Side-chain changes in a nanobody designed against ribosomal protein bS6

The target was small ribosomal subunit protein bS6 from Acidobacteriota: MAEKRVYEVLFIVDPNTNDEELGRLSESFQQTVTEQGGAVVKVENLGRRTLAYKINHKSEGIYMLLEIEGTGREIAELERRMRVNDAVMRYMTVRVDRERKRAEKLRQRRARKASRRAKPVASAPTEAAEASEA

The starting nanobody, numbered sequentially along its chain, was: QVQLVETGGGLVQPGGSLRLSCTASGFISIFQPPTWYRQAPGKQRELVAVIYPFTGGANYTDSVRGRFTISRDNTKNMVYLQMNSLKPEDTAVYYCNVVGNDSWGQGTQVTVSS

Here is the predicted structure of the unmutated complex.
């Protein structure tokens, strides 16, 4: 069996879509993932945002984010359904599990290297940057 | 933050039925579908069911498909799990939640034993 992978899927929805329609669309995609054996770990409505380029003469869209754990089979079917859905203006999938592991290893190595040097003087508290030491 | 309270667990004989209830308070995004999980002793918590209120669909783990039914009462903000044809392997603490939420209630114990 393939290792579990983590994907972030961003899809952009027609700005004229109301909350009920957006909910149905989001749930249809979530259900697709679950039916294919994957798990939806996060669902976020990122809100209405300006597009970098116009799509179908529109300059904004509703941004939705799904975080999915699975094998990749779920992503192929999900993208197929997004591709043919008239309300979906654009979608993009990024596999993030390898990137997260790499970034965490670098963070740990920097922390170990910093602890071996005498008296580092980093004074700024940062809640977000390199904060995943926890 | 969402507060979840599960009720309705108990001791039941194999083949029996139970109905679990879940009350949620606090903010819940309408985009986060309701779920039920369970955790048997010494095992990891596993997804049992999810309901999709906008589409009206549901999905279940294979071991409970056809025996359990997740449902929602929109007027009372309550979620239910109807468990029929219960088996000893269904013995677990049952938790309700919503997709993406990291906070858990105390759960409700279901014990299926003769």
């Amino acid at each position: 069996m393939a290792e579990k992978r983590v994907y972030e899927v961003l899809f952009i929805v027609d700005p004229n879509t109301n909350d009920e329609e957006l909910g149905r669309l989001s749930e249809s995609f979530q259900q697709t993932v679950t039916e294919q054996g994957g798990a939806v770990v996060k669902v976020e409505n990122l809100g209405r945002r300006t597009l970098a380029y116009k799509i179908n003469h529109k300059s904004e869209g509703i941004y939705m984010l799904l975080e999915i754990e699975g094998t990749g089979r779920e992503i192929a079917e999900l993208e197929r359904r997004m591709r043919v859905n008239d309300a979906v203006m654009r979608y993009m999938t990024v596999r993030v599990d390898r990137e997260r592991k790499r970034a965490e290893k670098l963070r740990q190595r920097r922390a170990r290297k910093a602890s071996r040097r005498a008296k580092p003087v980093a004074s700024a508290p940062t809640e977000a940057a390199e904060a995943s030491e926890a | 933050q969402v507060q979840l309270v599960e009720t309705g667990g108990g001791l039941v004989q194999p083949g029996g039925s139970l109905r679990l209830s879940c009350t949620a308070s606090g903010f819940i995004s309408i985009f986060q579908p309701p779920t039920w999980y369970r955790q048997a002793p010494g095992k990891q918590r596993e997804l049992v069911a999810v309901i999709y209120p906008f589409t009206g669909g549901a999905n279940y783990t294979d071991s409970v498909r056809g025996r359990f039914t997740i449902s929602r009462d929109n007027t009372k903000n309550m979620v239910y799990l109807q468990m029929n044809s219960l088996k000893p392997e269904d013995t677990a603490v049952y938790y309700c939640n919503v997709v993406g939420n990291d906070s858990w209630g105390q759960g409700t114990q279901v014990t299926v034993s003769s």

All structures and effects described here come from a prediction model, not from measurement, and may not reflect real binding.

The first mutant was P33→H + Y52→K. In the parent, here the starting nanobody, P33 in CDR1 rested on target Q30, and Y52 in CDR2 lay against E27, Q30 and Q31 of the same helix. The mutant was predicted to bind more loosely than the parent, which was kept. It had no reliable bound position, and neither change could be blamed separately.

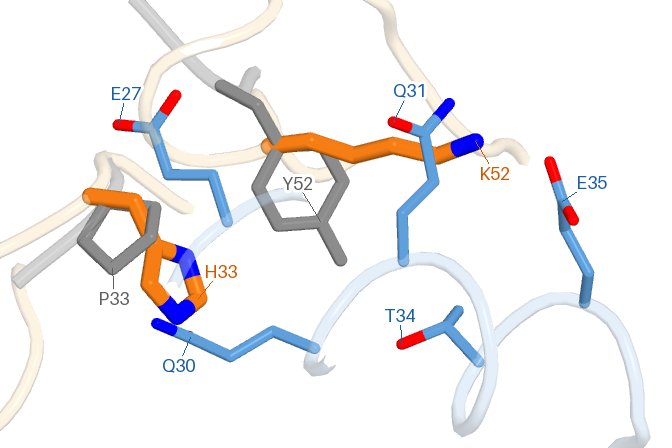
P33→H + Y52→K overlaid on the parent's pose near target E27, Q30 and Q31, with old side chains gray, new ones orange and target residues blue. Here and below, any dashes link polar atoms that lie close in one sampled model; the text counts only contacts that most of the models share.

Y52→A cut the same tyrosine back to a methyl group. The predicted binding outlook was negative, and the model could not place the nanobody with confidence. The broad ring probably covered target E27, Q30 and Q31 in a way that alanine could not.

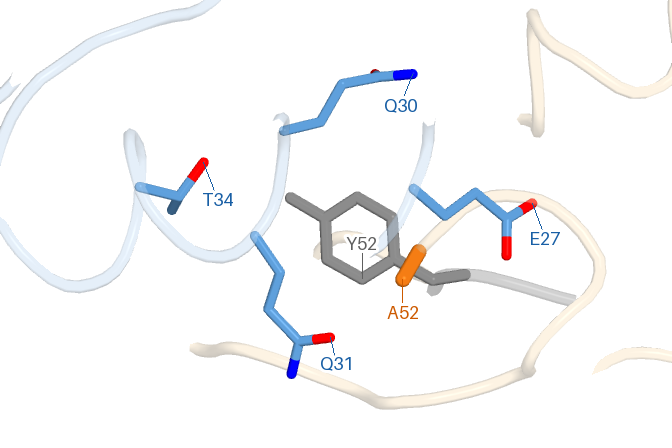
Y52→A overlaid on the parent's pose beside target E27, Q30, Q31 and T34.

G57→D + V99→I altered a CDR2 glycine that grazed target Q31 and a CDR3 valine that sat on V40, in a target strand. The pair was expected to raise affinity, and this mutant became the parent. D57 packed against Q31, and I99 reached K42 and V43 as well as V40, although binder N59 lost its packing on T34. Both larger side chains plausibly filled spare room, but their contributions could not be separated.

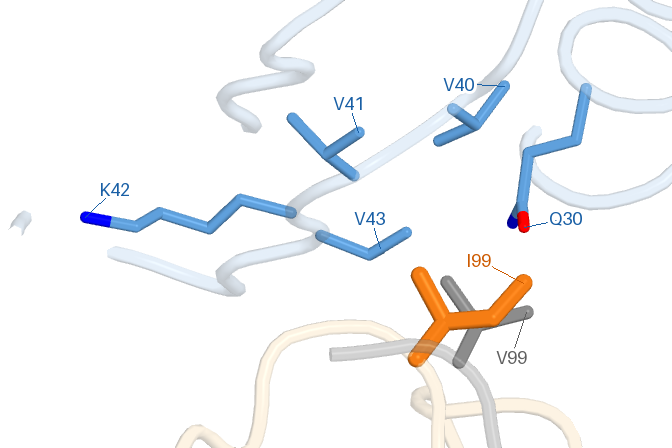
V99→I among target Q30, V40, V41, K42 and V43.

F31→L + F54→H replaced two phenylalanines. F31 in CDR1 touched target D19, L22, G23 and N45, while F54 in CDR2 covered E20, G23, R24 and E27 and hydrogen-bonded to E27 through its backbone. Our model estimated that the pair greatly diminished binding, and it found no dependable pose. Glycine leaves an open patch on a helix, and the more polar histidine may have covered G23 poorly, though this mutant did not isolate that change.

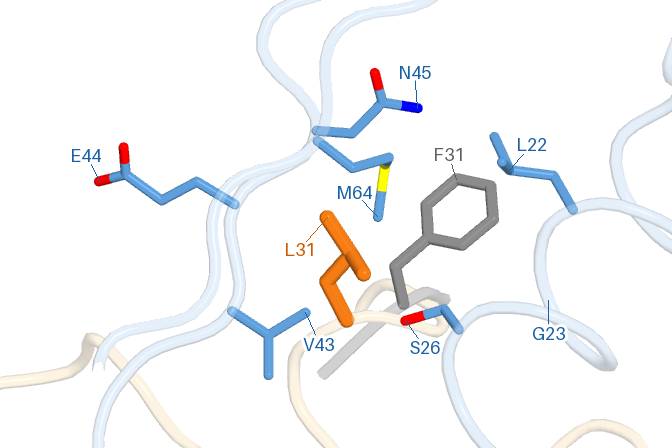
F31→L overlaid on the parent's pose near target L22, G23, V43 and N45.

F54→L + I99→F removed the ring over target G23 and put one in place of the isoleucine on V40, K42 and V43. Predicted binding was severely impaired, with no trustworthy placement. Lost coverage of the helix or crowding at the strand could each have been responsible.

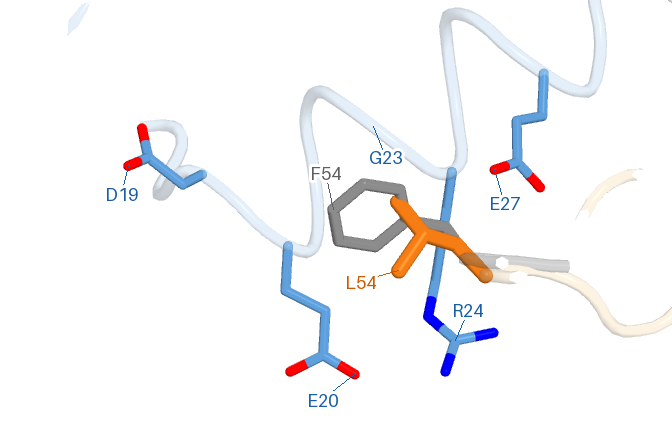
F54→L beside target D19, E20, G23, R24 and E27.

F54→Y added a hydroxyl to the ring lying between target E20 and E27. The mutant was modelled as far looser than the parent and had no convincing pose. Aromatic character was evidently not enough, perhaps because the site could not accommodate a polar tip.

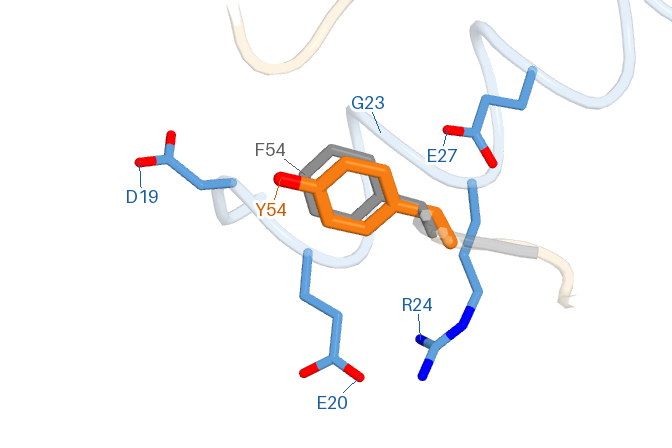
F54→Y beside target E20, G23, R24 and E27.

G100→D gave a side chain to a CDR3 glycine that brushed target V41 and K42. The predicted outlook was strongly negative, and the bound position became uncertain. Although aspartate might have paired with K42, the close approach to the strand probably needed glycine's small size or backbone freedom.

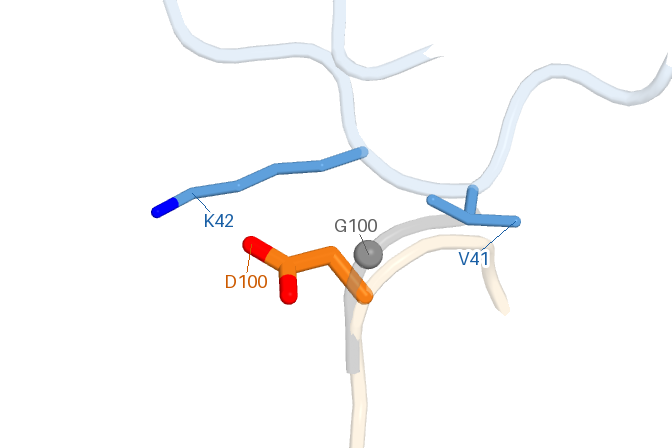
G100→D next to target V41 and K42.

F54→E + D102→Y changed the phenylalanine on the target helix and a CDR3 aspartate that had no consistent target contact. Together they were expected to lower affinity sharply, and no reliable complex emerged. A carboxylate near target E20 and E27 could have been repelled, but the tyrosine's part was unknown.

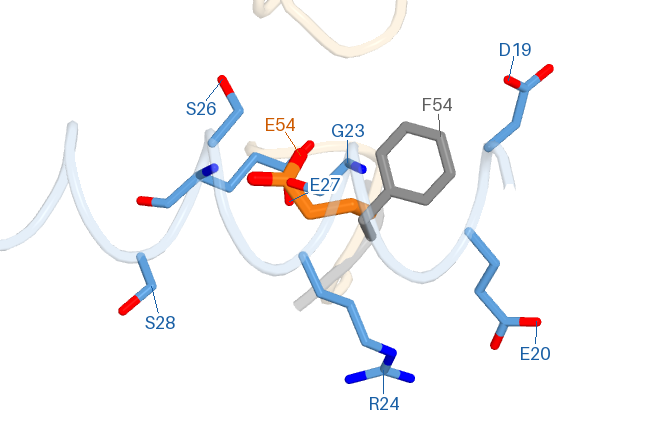
F54→E overlaid on the parent's pose near target E20, G23, R24 and E27.

P53→Q replaced a CDR2 proline that made only slight contact with target E27. The model estimated a large loss of binding and could not settle on a pose. So slight a contact hardly explained this. Proline restricts the backbone, and it may have held its neighbours Y52 and F54 in position.

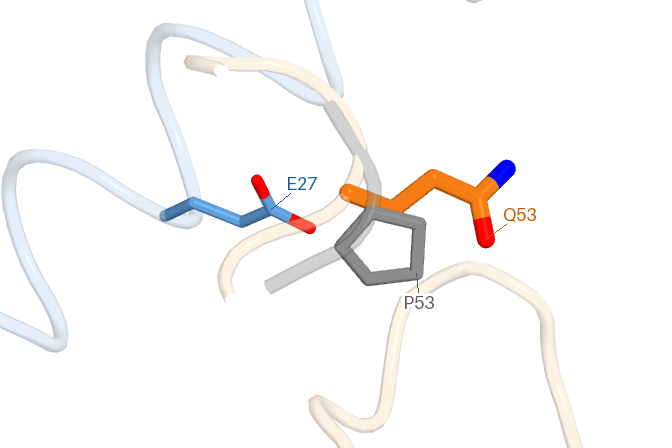
P53→Q near target E27.

I30→K changed a CDR1 isoleucine that packed on target D19. Computed binding was greatly improved, and this mutant became the parent. K30 kept the packing and added a salt bridge to D19. Lysine probably suited the site because its carbon chain preserved the contact while its amine complemented the acid.

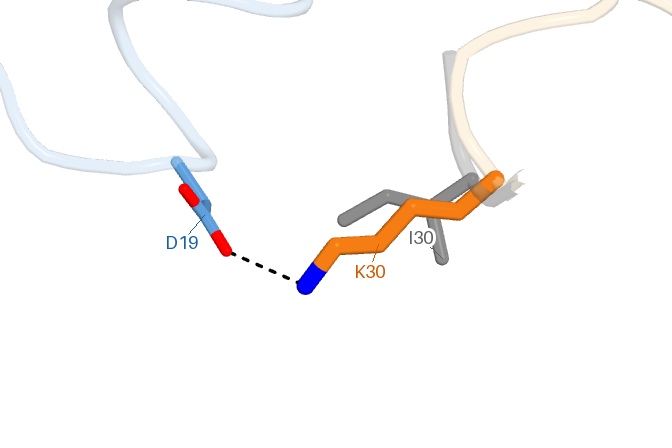
I30→K next to target D19.

F54→L was then made alone. In this parent, F54 covered the same helical patch, with backbone hydrogen bonds to target R24 and E27. The mutant was predicted to be much looser and lacked a credible pose. Leucine is hydrophobic too, so the flat shape of phenylalanine seemed to matter.

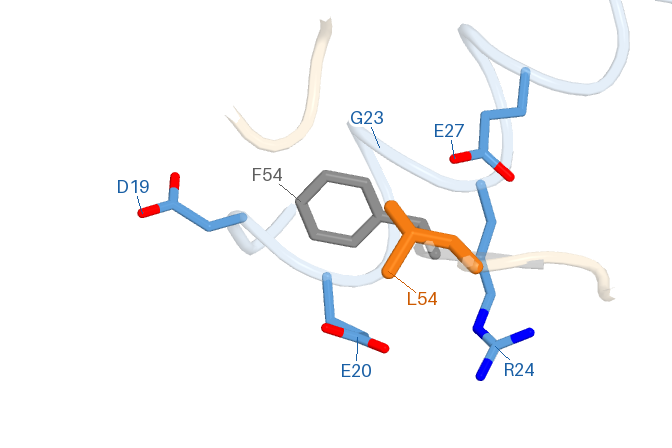
F54→L facing target E20, G23, R24 and E27.

T55→R replaced a CDR2 threonine that packed on target R24 and hydrogen-bonded to E27 and Q31. The modelled outlook was strongly negative. R55 packed on R24 and E27 and kept the Q31 bond and the backbone bond to E27, but the other E27 bond disappeared. The nanobody shifted, losing K30's packing and salt bridge with D19 and a hydrogen bond from D57 to Q31. Arginine's bulk, or its charge beside R24, may have displaced it.

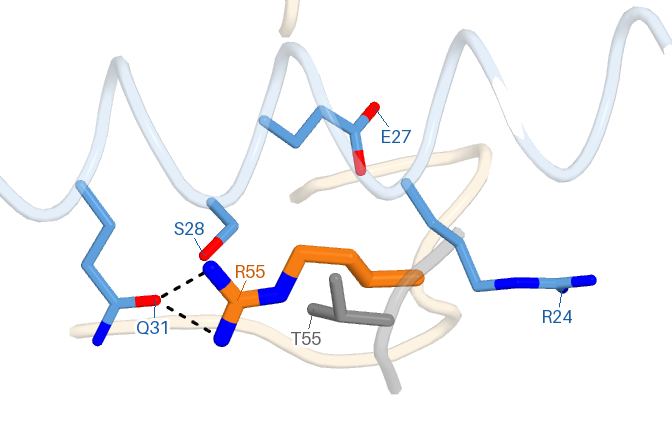
T55→R among target R24, E27, S28 and Q31.

Y52→R put a long, positive side chain in place of the ring on target E27, Q30 and Q31. It was expected to reduce affinity heavily, and the model gave no secure placement. Taken with the alanine and lysine mutants, this suggested that the site favored the ring's packing over a charge partner for E27.

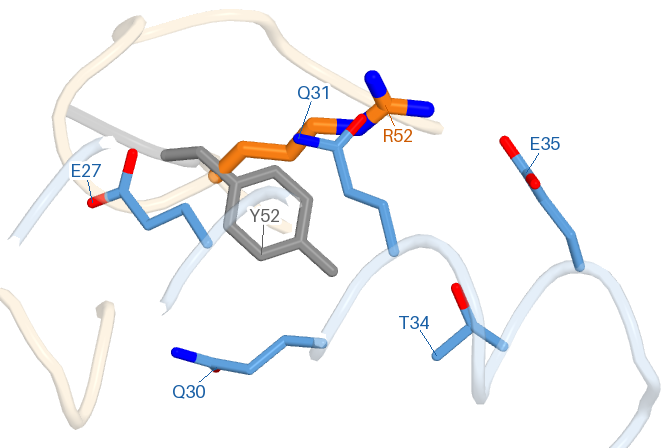
Y52→R overlaid on the parent's pose near target E27, Q30, Q31 and E35.

F31→L + N59→S changed the phenylalanine on target D19, L22, G23 and N45, and a CDR2 asparagine that only skimmed T34. Our model estimated that binding was about unchanged, and the parent was retained. L31 just grazed V43 and N45, K30 lost its packing and salt bridge with D19, and T55 lost its bond to Q31. Meanwhile S59 packed on T34 and Y52 gained a hydrogen bond to it, perhaps offsetting those losses. Leucine being tolerated here made F54→H the likelier cause of the earlier F31→L + F54→H result.

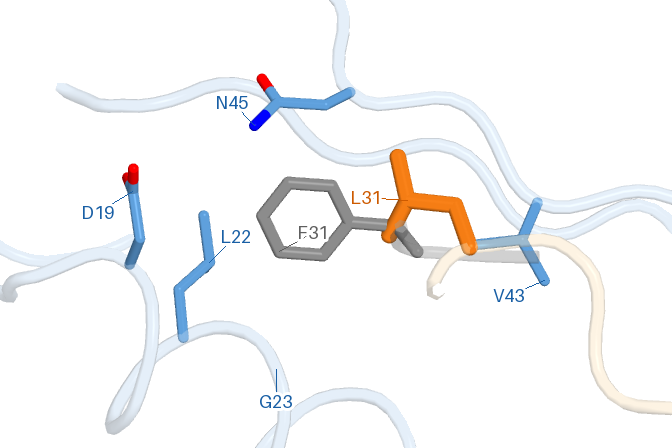
F31→L near target D19, L22, G23, V43 and N45.

N101→G removed a CDR3 side chain that had no lasting contact with the target. Predicted binding was improved, and this mutant became the parent. G101 made no steady contact either, while D57 lost its hydrogen bond to Q31 and I99 lost packing on V41. The contacts did not explain the gain, though glycine may have eased the loop's conformation.

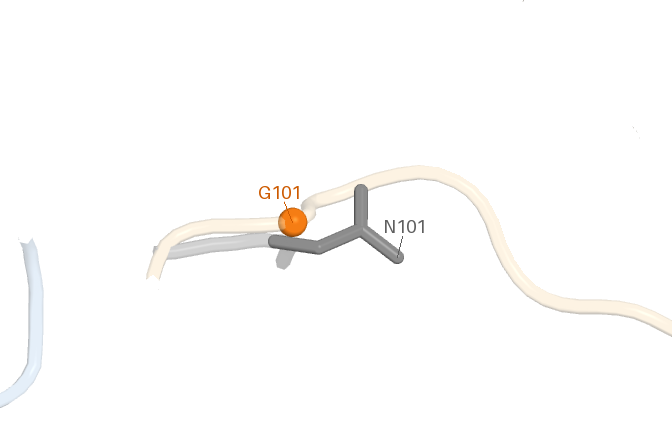
N101→G, with no target residue close enough to be drawn.

F54→L was made in this new parent, where F54 still lay on target E20, G23, R24 and E27. The mutant was computed to bind far more loosely, again without a reliable pose, and was set aside. The gains elsewhere had apparently not reduced the need for that ring.

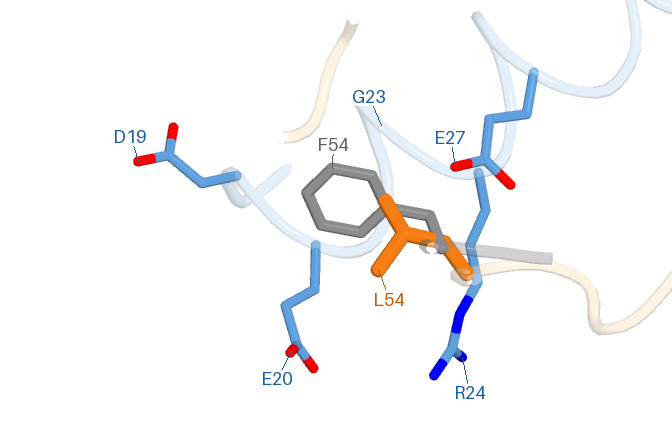
F54→L alongside target D19, E20, G23, R24 and E27.

The best design carried I30→K + G57→D + V99→I + N101→G. It had a confidently modelled interface and was predicted to bind far better than the starting nanobody. Its sequence was: QVQLVETGGGLVQPGGSLRLSCTASGFISKFQPPTWYRQAPGKQRELVAVIYPFTGDANYTDSVRGRFTISRDNTKNMVYLQMNSLKPEDTAVYYCNVIGGDSWGQGTQVTVSS

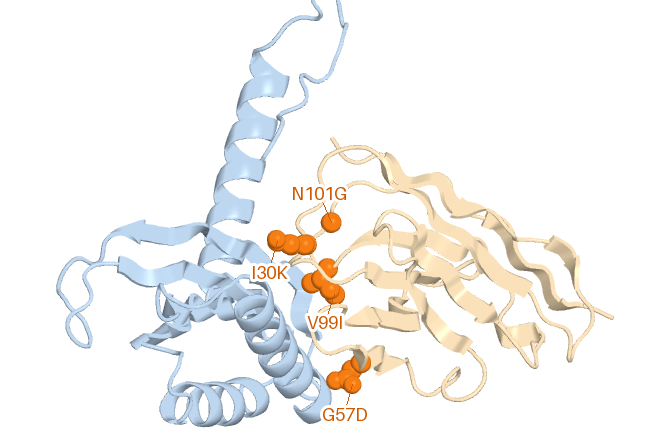
The final complex, with the target pale blue, the binder pale orange and the side chains that differ from the start as orange spheres.

The predictions favored a binder that covered the target helix from D19 to Q31 and also reached the strand at V40 to V43. On the helix, they favored phenylalanine at binder position 54 over target G23, tyrosine at 52 across E27, Q30 and Q31, and proline between them. They also favored a small hydrogen-bonding threonine at 55 and a lysine at 30 to pair with target D19. Binder F31 and P33 added packing, although leucine at 31 was tolerated alongside serine at 59.

At the strand, the preferred design had an aliphatic side chain, I99, whose benefit was seen only together with D57 on target Q31. It also had glycines at binder positions 100 and 101, with G100 forming a backbone-to-backbone hydrogen bond to target V41. The predictions argued against replacing F54, even with tyrosine or leucine, and against shrinking Y52 or substituting P53 or G100. They also disfavored adding charge merely because an opposite charge lay nearby: lysine at 30 was predicted to help, whereas arginine at 52 or 55 and aspartate at 100 were each predicted to weaken binding greatly.